Researcher: The target is a bacterial acylphosphatase, with this sequence: MLSKRFYVSGRVQGVSYRASTQAEAQALGVTGWARNLHDGRVEVLATAPDDKMARLAEWLHRGPARAQVKSVEAVDIPTQDFAEFSIYPDA

The starting minibinder is: QSFKDLPKSMMYAIFNIAGRALEKDEEAVDRLESLAEKADKAYDAGDKESFSKYIIEILDIMKEKGLAKEKLDDLERALSKKNFEKVMDYLKNN

Folding the sequences together gives this model.
């Protein structure tokens, strides 16, 4: 199990990105959360095995059909445990 | 067919798969996004009847446009067995 923080840039708010990310994370068995940032990015914190984490990262580069993802920055973080994948309030 | 008890996350899984399958059909994607938004709002309001109807409309678009076997396999992986069977039963009988 490892944890990563992702910062997703582009046209990623107002296009169901967070809800779609939650659905993909749940299908993969990934836990964590997603939220909109005031600067227009989406922040994703995920905990998963290596292979599931790689699949989530691949999905984050695409997103739902209306998203236009310009970049995904990934940062390794100390492992954190989550019960589910949640949508957090905007920050 | 009733999808009143479908988790909201599974509605979005259906939406994600349908959206990718039809991504070059701008009109279909617009319809799917509108329906997903309406389903989301109905779910949050506790309106299970409307929630179920919007999911059925998403499934109707998927049937109208046709889906490749690969996308049906994606649905099977993304949905619980129970919910996948309900979706497939709807698609076969409607």

Modeller: All structures and outcomes here are computed predictions, not measurements, and real binding may differ.

Researcher: The first step is Glu33→Trp, in the binder's second helix. The glutamate lies against target Arg66 and forms a salt bridge with it. How does this change binding?

Modeller: It is predicted to erode binding severely. The variant has no reliable placement on the target. Tryptophan adds bulk and removes the negative charge, so it probably makes a poor partner for Arg66.

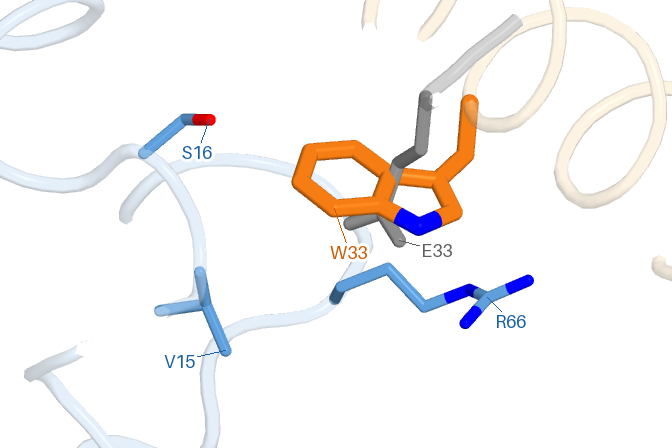
Glu33→Trp beside target Val15, Ser16 and Arg66, with the old side chain gray, the new one orange and the target's residues blue. These views use one predicted model apiece and draw its polar contacts as dashes; some don't hold up in repeat predictions, and the text doesn't count them.

Researcher: Arg20, in the binder's first helix, rests on target Trp59, close to the like-charged target Arg62. Is Arg20→Val favourable or unfavourable?

Modeller: Strongly unfavourable in the prediction, and no convincing complex forms. Valine removes the charge repulsion, but it may be too short to reach the target, and its branching near the backbone suits helices poorly.

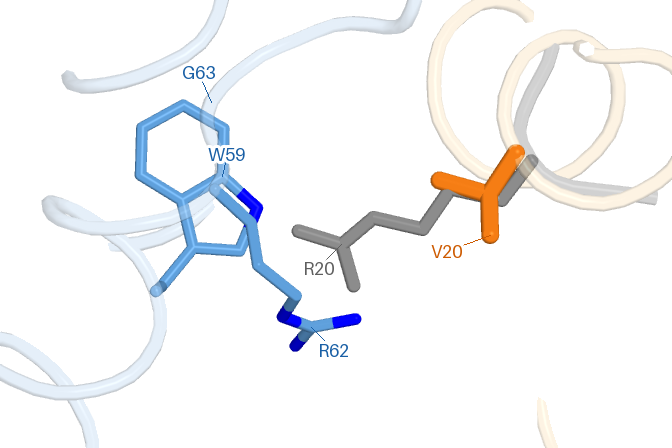
Arg20→Val laid onto the baseline's pose, with target Trp59, Arg62 and Gly63.

Researcher: Asp30, in the binder's second helix, also forms a salt bridge with target Arg66. What does Asp30→Trp do to binding?

Modeller: It is expected to impair binding, though less than the same substitution at position 33. The bound arrangement becomes uncertain. Both results suggest that Arg66 is better met by acids than by large, neutral rings.

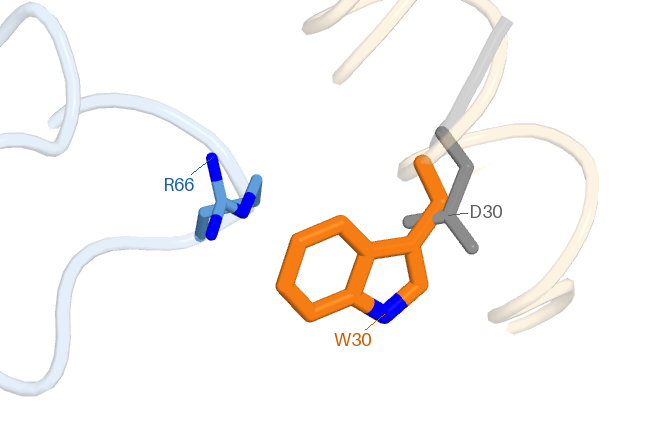
Asp30→Trp beside target Arg66.

Researcher: Asn16, in the binder's first helix, sits against target Ser20 and hydrogen-bonds to its side chain and backbone. What does Asn16→Lys do to affinity?

Modeller: It lowers predicted affinity sharply, leaving no dependable contacts to describe. Asparagine's short amide can both donate and accept hydrogen bonds. Lysine is longer, charged and only a donor, so it probably cannot reproduce that fit.

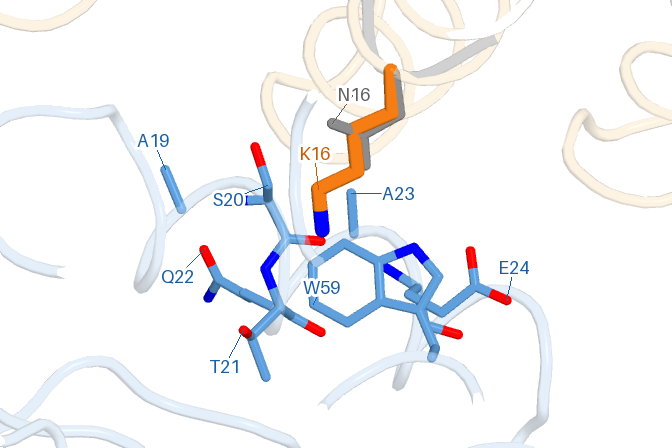
Asn16→Lys laid onto the baseline's pose, with target residues including Ser20, Glu24 and Trp59.

Researcher: Ser9, earlier in that binder helix, hydrogen-bonds to target Gln26. How would you rate Ser9→Val?

Modeller: Most likely beneficial, according to the prediction, and it joins the baseline. Valine gives up the hydrogen bond and nestles against Gln22, Ala23 and Gln26 on the target helix, while binder Arg20 loses its contact with target Trp59. A compact nonpolar group probably suits the alanine methyl and the glutamines' carbon stems better than a hydroxyl does.

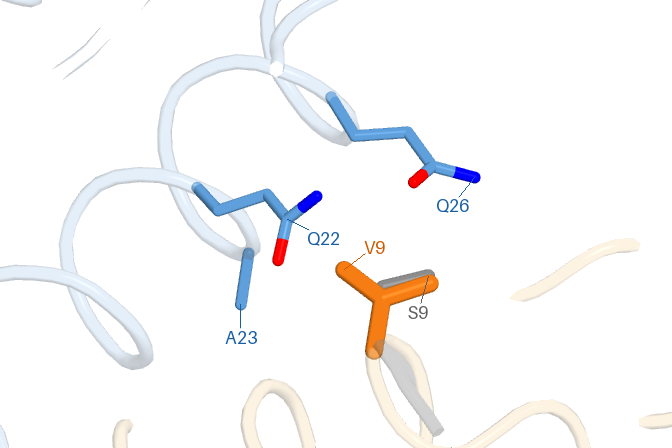
Ser9→Val beside target Gln22, Ala23 and Gln26.

Researcher: In this baseline, binder Arg20 lies against target Arg62 despite their like charges. Would Arg20→Glu be preferred?

Modeller: No, the baseline is predicted to bind far better. An acid might seem a natural partner for Arg62, yet the variant cannot be placed with confidence. Opposite charge alone appears insufficient here.

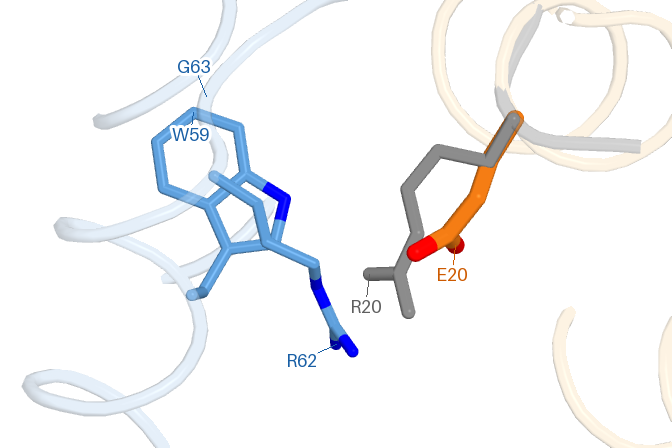
Arg20→Glu laid onto the baseline's pose, with target Trp59, Arg62 and Gly63.

Researcher: How does Asn16→Phe change binding, given the binder asparagine's hydrogen bonds to target Ser20?

Modeller: It greatly erodes modelled binding, and no trustworthy complex emerges. Phenylalanine is bulky and has no polar group to offer the serine. Together with the lysine result, this points to a need for a small hydrogen-bonding side chain.

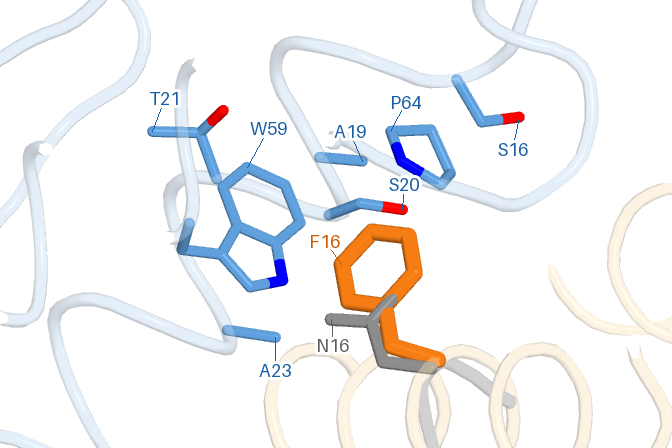
Asn16→Phe laid onto the baseline's pose, with target residues including Ser20, Trp59 and Pro64.

Researcher: Arg20→Leu replaces the binder arginine that leans on target Arg62. Is that favourable or unfavourable?

Modeller: Unfavourable, as computed. Leucine keeps contact with Arg62, and binder Val29 gains contact with target Arg66. Those contacts do not explain the decline, but removing the positive charge and supplying nonpolar packing seems not to be enough.

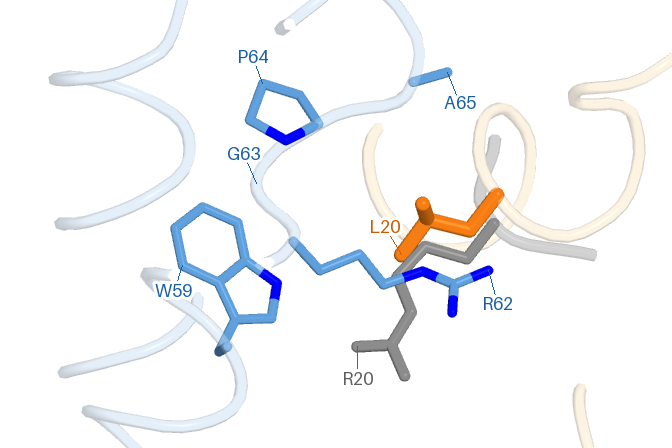
Arg20→Leu beside target Trp59, Arg62, Gly63, Pro64 and Ala65.

Researcher: Binder Val9 fits against target Gln22, Ala23 and Gln26. What does Val9→His do to binding?

Modeller: It is predicted to impair binding badly, with the binder's position left unresolved. The imidazole ring is larger and more polar than valine, and may not fit so close to the target helix.

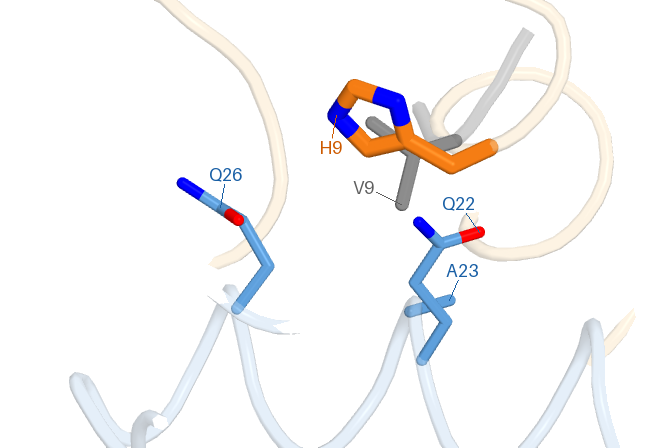
Val9→His beside target Gln22, Ala23 and Gln26.

Researcher: And at that same contact, what does Val9→Leu do to the binder's affinity?

Modeller: Expected affinity falls steeply, and there is no credible bound arrangement. Leucine is nonpolar like valine, so its greater reach and different branching are the likelier problem.

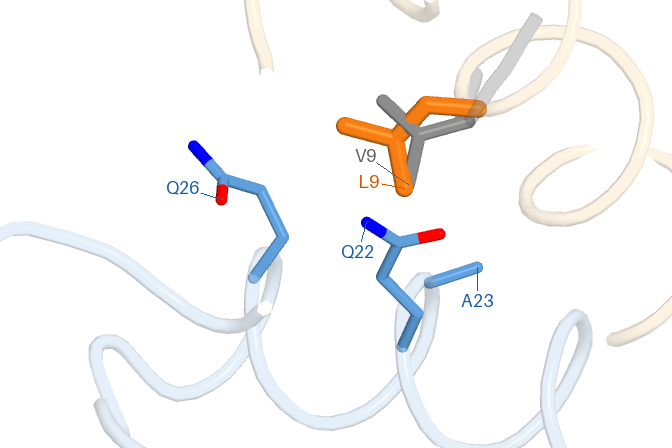
Val9→Leu beside target Gln22, Ala23 and Gln26.

Researcher: Gly19, in the binder's first helix, only grazes Ala65 in a target loop. How do you rate Gly19→Tyr?

Modeller: Most likely very harmful, going by the prediction. The variant finds no clear seat on the target. Glycine's lack of a side chain may let the helix approach the loop, where a tyrosine ring would hold them apart.

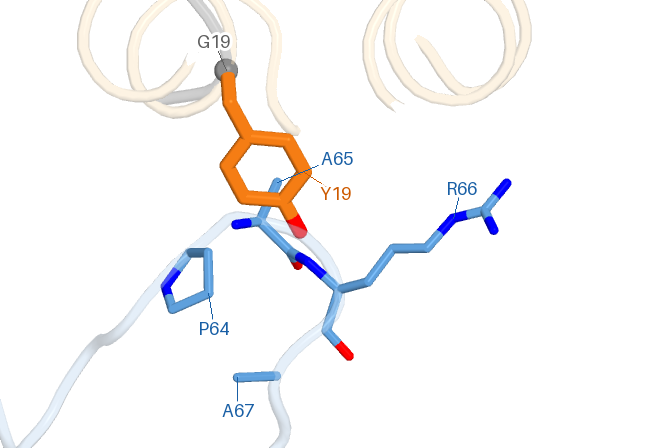
Gly19→Tyr laid onto the baseline's pose, with target Pro64, Ala65, Arg66 and Ala67.

Researcher: Would Val9→Met, at the binder's contact with target Gln22, Ala23 and Gln26, be preferred over the baseline?

Modeller: No, the baseline is expected to bind much better. Even this flexible side chain yields no reliable complex. Histidine, leucine and methionine are all larger than valine, which suggests that space here is tight.

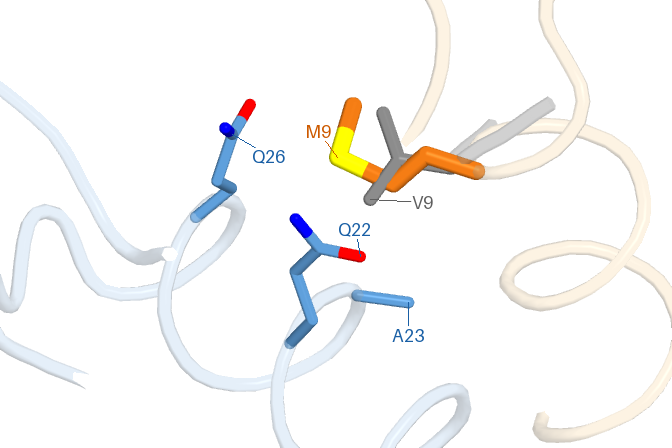
Val9→Met beside target Gln22, Ala23 and Gln26.

Researcher: Tyr12, in the binder's first helix, lies over target Ala19. Briefly, how does Tyr12→Met change binding?

Modeller: It erodes predicted binding heavily, and the new contacts cannot be read with confidence. A broad, rigid ring probably covers the small alanine in a way that a thin, flexible chain cannot.

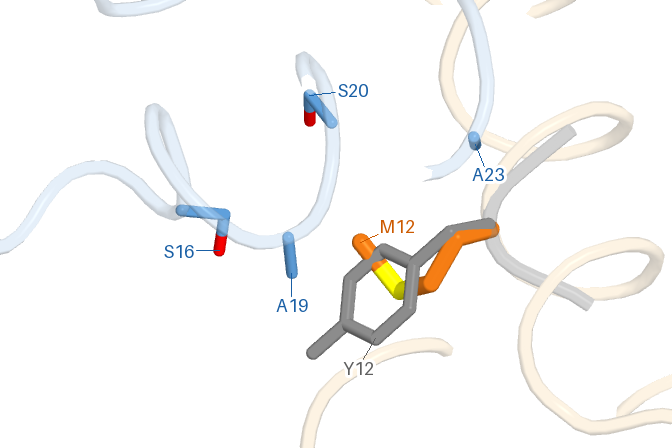
Tyr12→Met beside target Ser16, Ala19, Ser20 and Ala23.

Researcher: Ala78, in the binder's fourth helix, just brushes target Ala27. Is Ala78→Leu favourable or unfavourable?

Modeller: It is predicted to be unfavourable. Leucine makes fuller contact with Ala27, and binder Glu33 gains a hydrogen bond to target Ser16. These apparent gains leave the decline unexplained.

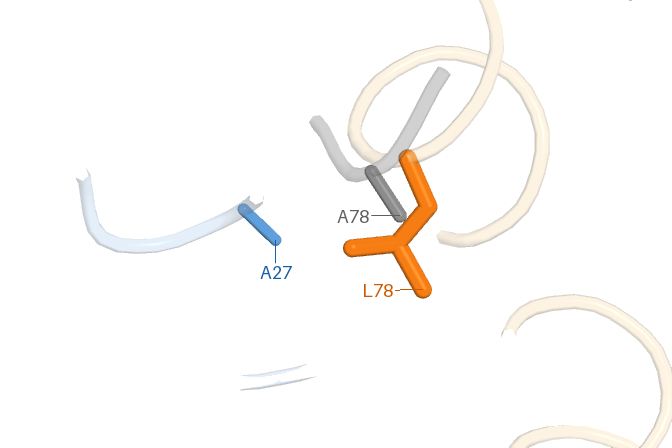
Ala78→Leu beside target Ala27.

Researcher: Ala13, in the binder's first helix, makes only glancing contact with target Ala23. What does Ala13→Trp do to binding?

Modeller: It severely impairs modelled binding, with no well-defined complex. Facing alanines probably allow the helices to sit close together, so their light contact need not mean there is room for a large ring.

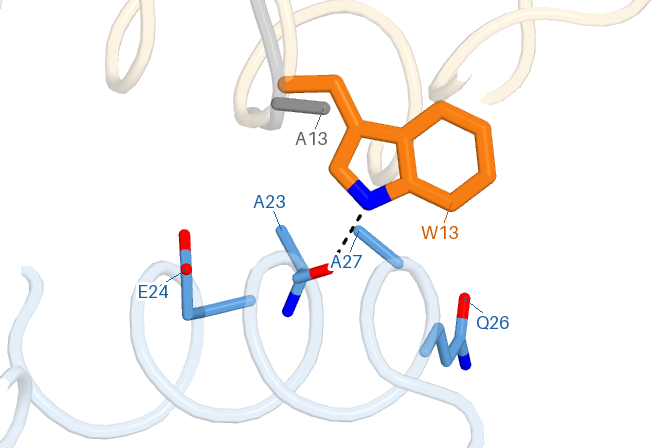
Ala13→Trp beside target Ala23, Glu24, Gln26 and Ala27.

Researcher: Binder Arg20 still lies against the positively charged target Arg62. What does Arg20→His do to affinity?

Modeller: It raises predicted affinity greatly, so His20 joins Val9 in the baseline. Histidine stays against Arg62 and hydrogen-bonds to the backbone of target Gly63, while binder Val29 gains contact with target Arg66. Leucine also removed the charge and brought that Val29 contact, so the likelier advantage is a flat, mostly neutral ring with a hydrogen-bonding nitrogen at a suitable distance. Valine, leucine and glutamate all lack that combination.

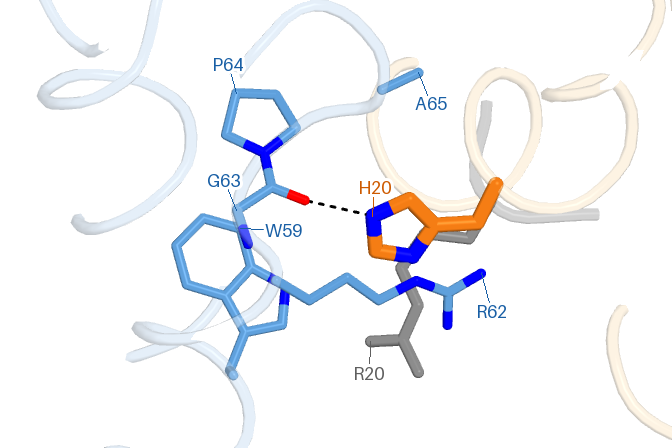
Arg20→His beside target Trp59, Arg62, Gly63, Pro64 and Ala65.

Researcher: Phe15, in the binder's first helix, lightly touches target Ser16, Ser20 and Pro64. How would you rate Phe15→Tyr?

Modeller: Most likely beneficial, on the prediction, and it is carried into the baseline. Tyrosine only skims target Ser20, Pro64 and Arg66, so the contacts offer no clear explanation. Its hydroxyl may simply suit these partly polar surroundings.

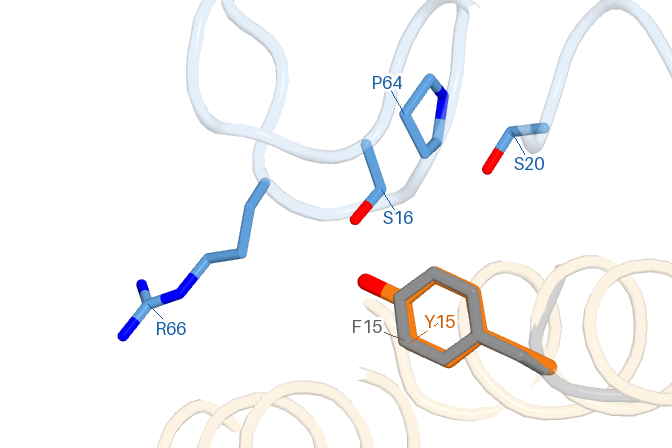
Phe15→Tyr beside target Ser16, Ser20, Pro64 and Arg66.

Researcher: Binder Ala78 is still in faint contact with target Ala27. With His20 and Tyr15 now in the binder, would Ala78→Leu be preferred?

Modeller: No, the baseline is predicted to bind far better. Leucine again settles against Ala27, and binder Arg77 gains a salt bridge with target Glu24. Binder His20 picks up target Ala65, but loses its packing against target Trp59 and its hydrogen bond to target Arg62. Extra bulk at one end of the interface may shift the binder and disturb more valuable contacts at the other.

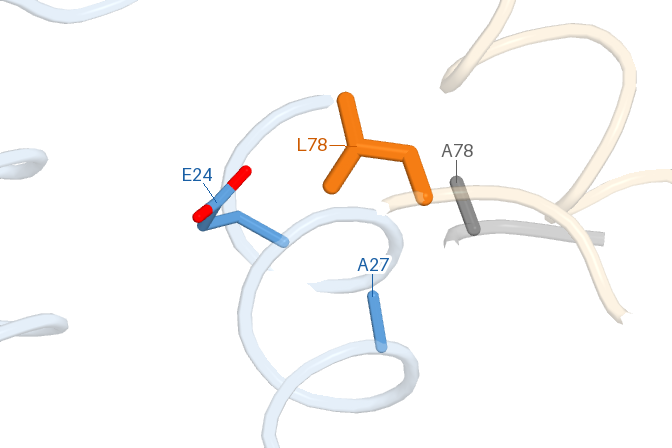
Ala78→Leu beside target Glu24 and Ala27.

Researcher: Tyr12→Thr replaces the binder ring that covers target Ala19. How does it change binding?

Modeller: It is expected to erode binding sharply, and the binder's placement becomes uncertain. Threonine keeps a hydroxyl but lacks tyrosine's reach and flat surface. As with methionine, losing the ring is the probable cause.

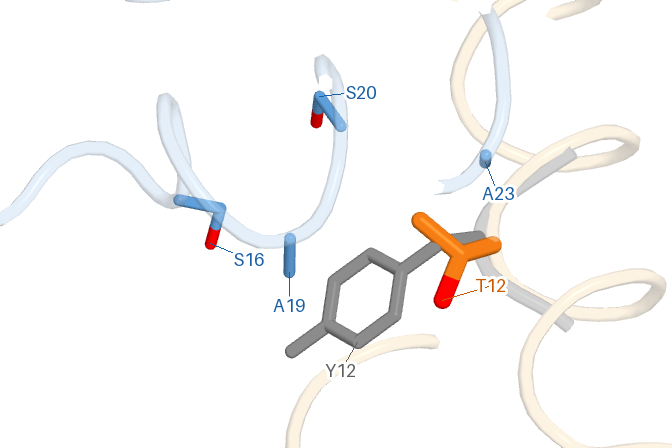
Tyr12→Thr beside target Ser16, Ala19, Ser20 and Ala23.

Researcher: Which design ranks best overall?

Modeller: The one carrying Ser9→Val/Phe15→Tyr/Arg20→His. It is predicted to bind far better than the start, with a confidently modelled interface. Its sequence is: QSFKDLPKVMMYAIYNIAGHALEKDEEAVDRLESLAEKADKAYDAGDKESFSKYIIEILDIMKEKGLAKEKLDDLERALSKKNFEKVMDYLKNN

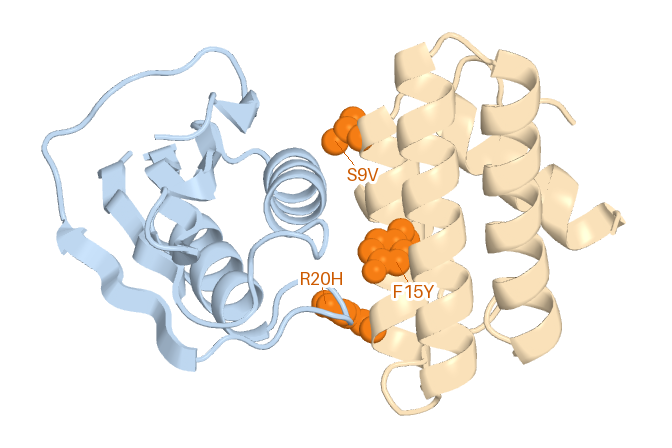
The whole final complex, with the target pale blue, the binder pale orange and the side chains from Ser9→Val/Phe15→Tyr/Arg20→His as orange spheres.

Researcher: What does this target want from a binder?

Modeller: The predictions favour a closely fitted first helix. Along the target helix, that means a compact valine at binder position 9 against Gln22, Ala23 and Gln26, an aromatic tyrosine at 12 over Ala19, and an asparagine at 16 hydrogen-bonding to Ser20. Tyrosine is preferred to phenylalanine at binder position 15. At 20 they favour histidine, which in the final model rests on target Trp59 and Arg62 and hydrogen-bonds to Arg62 and the Gly63 backbone.

On the binder's second helix, they favour acids at 30 and 33 to pair with target Arg66. Binder Val29 lies against target Ala65 and Arg66, and binder Glu23, in a loop, forms a salt bridge with target Arg62, though no substitution tests either position.

The predictions argue against anything larger than valine at binder position 9, bulk in place of Ala13, Gly19 or Ala78, and giving up the ring at 12, the amide at 16 or the acids at 30 and 33. At 20, they favour shape and hydrogen-bond placement together over opposite charge or nonpolar packing alone.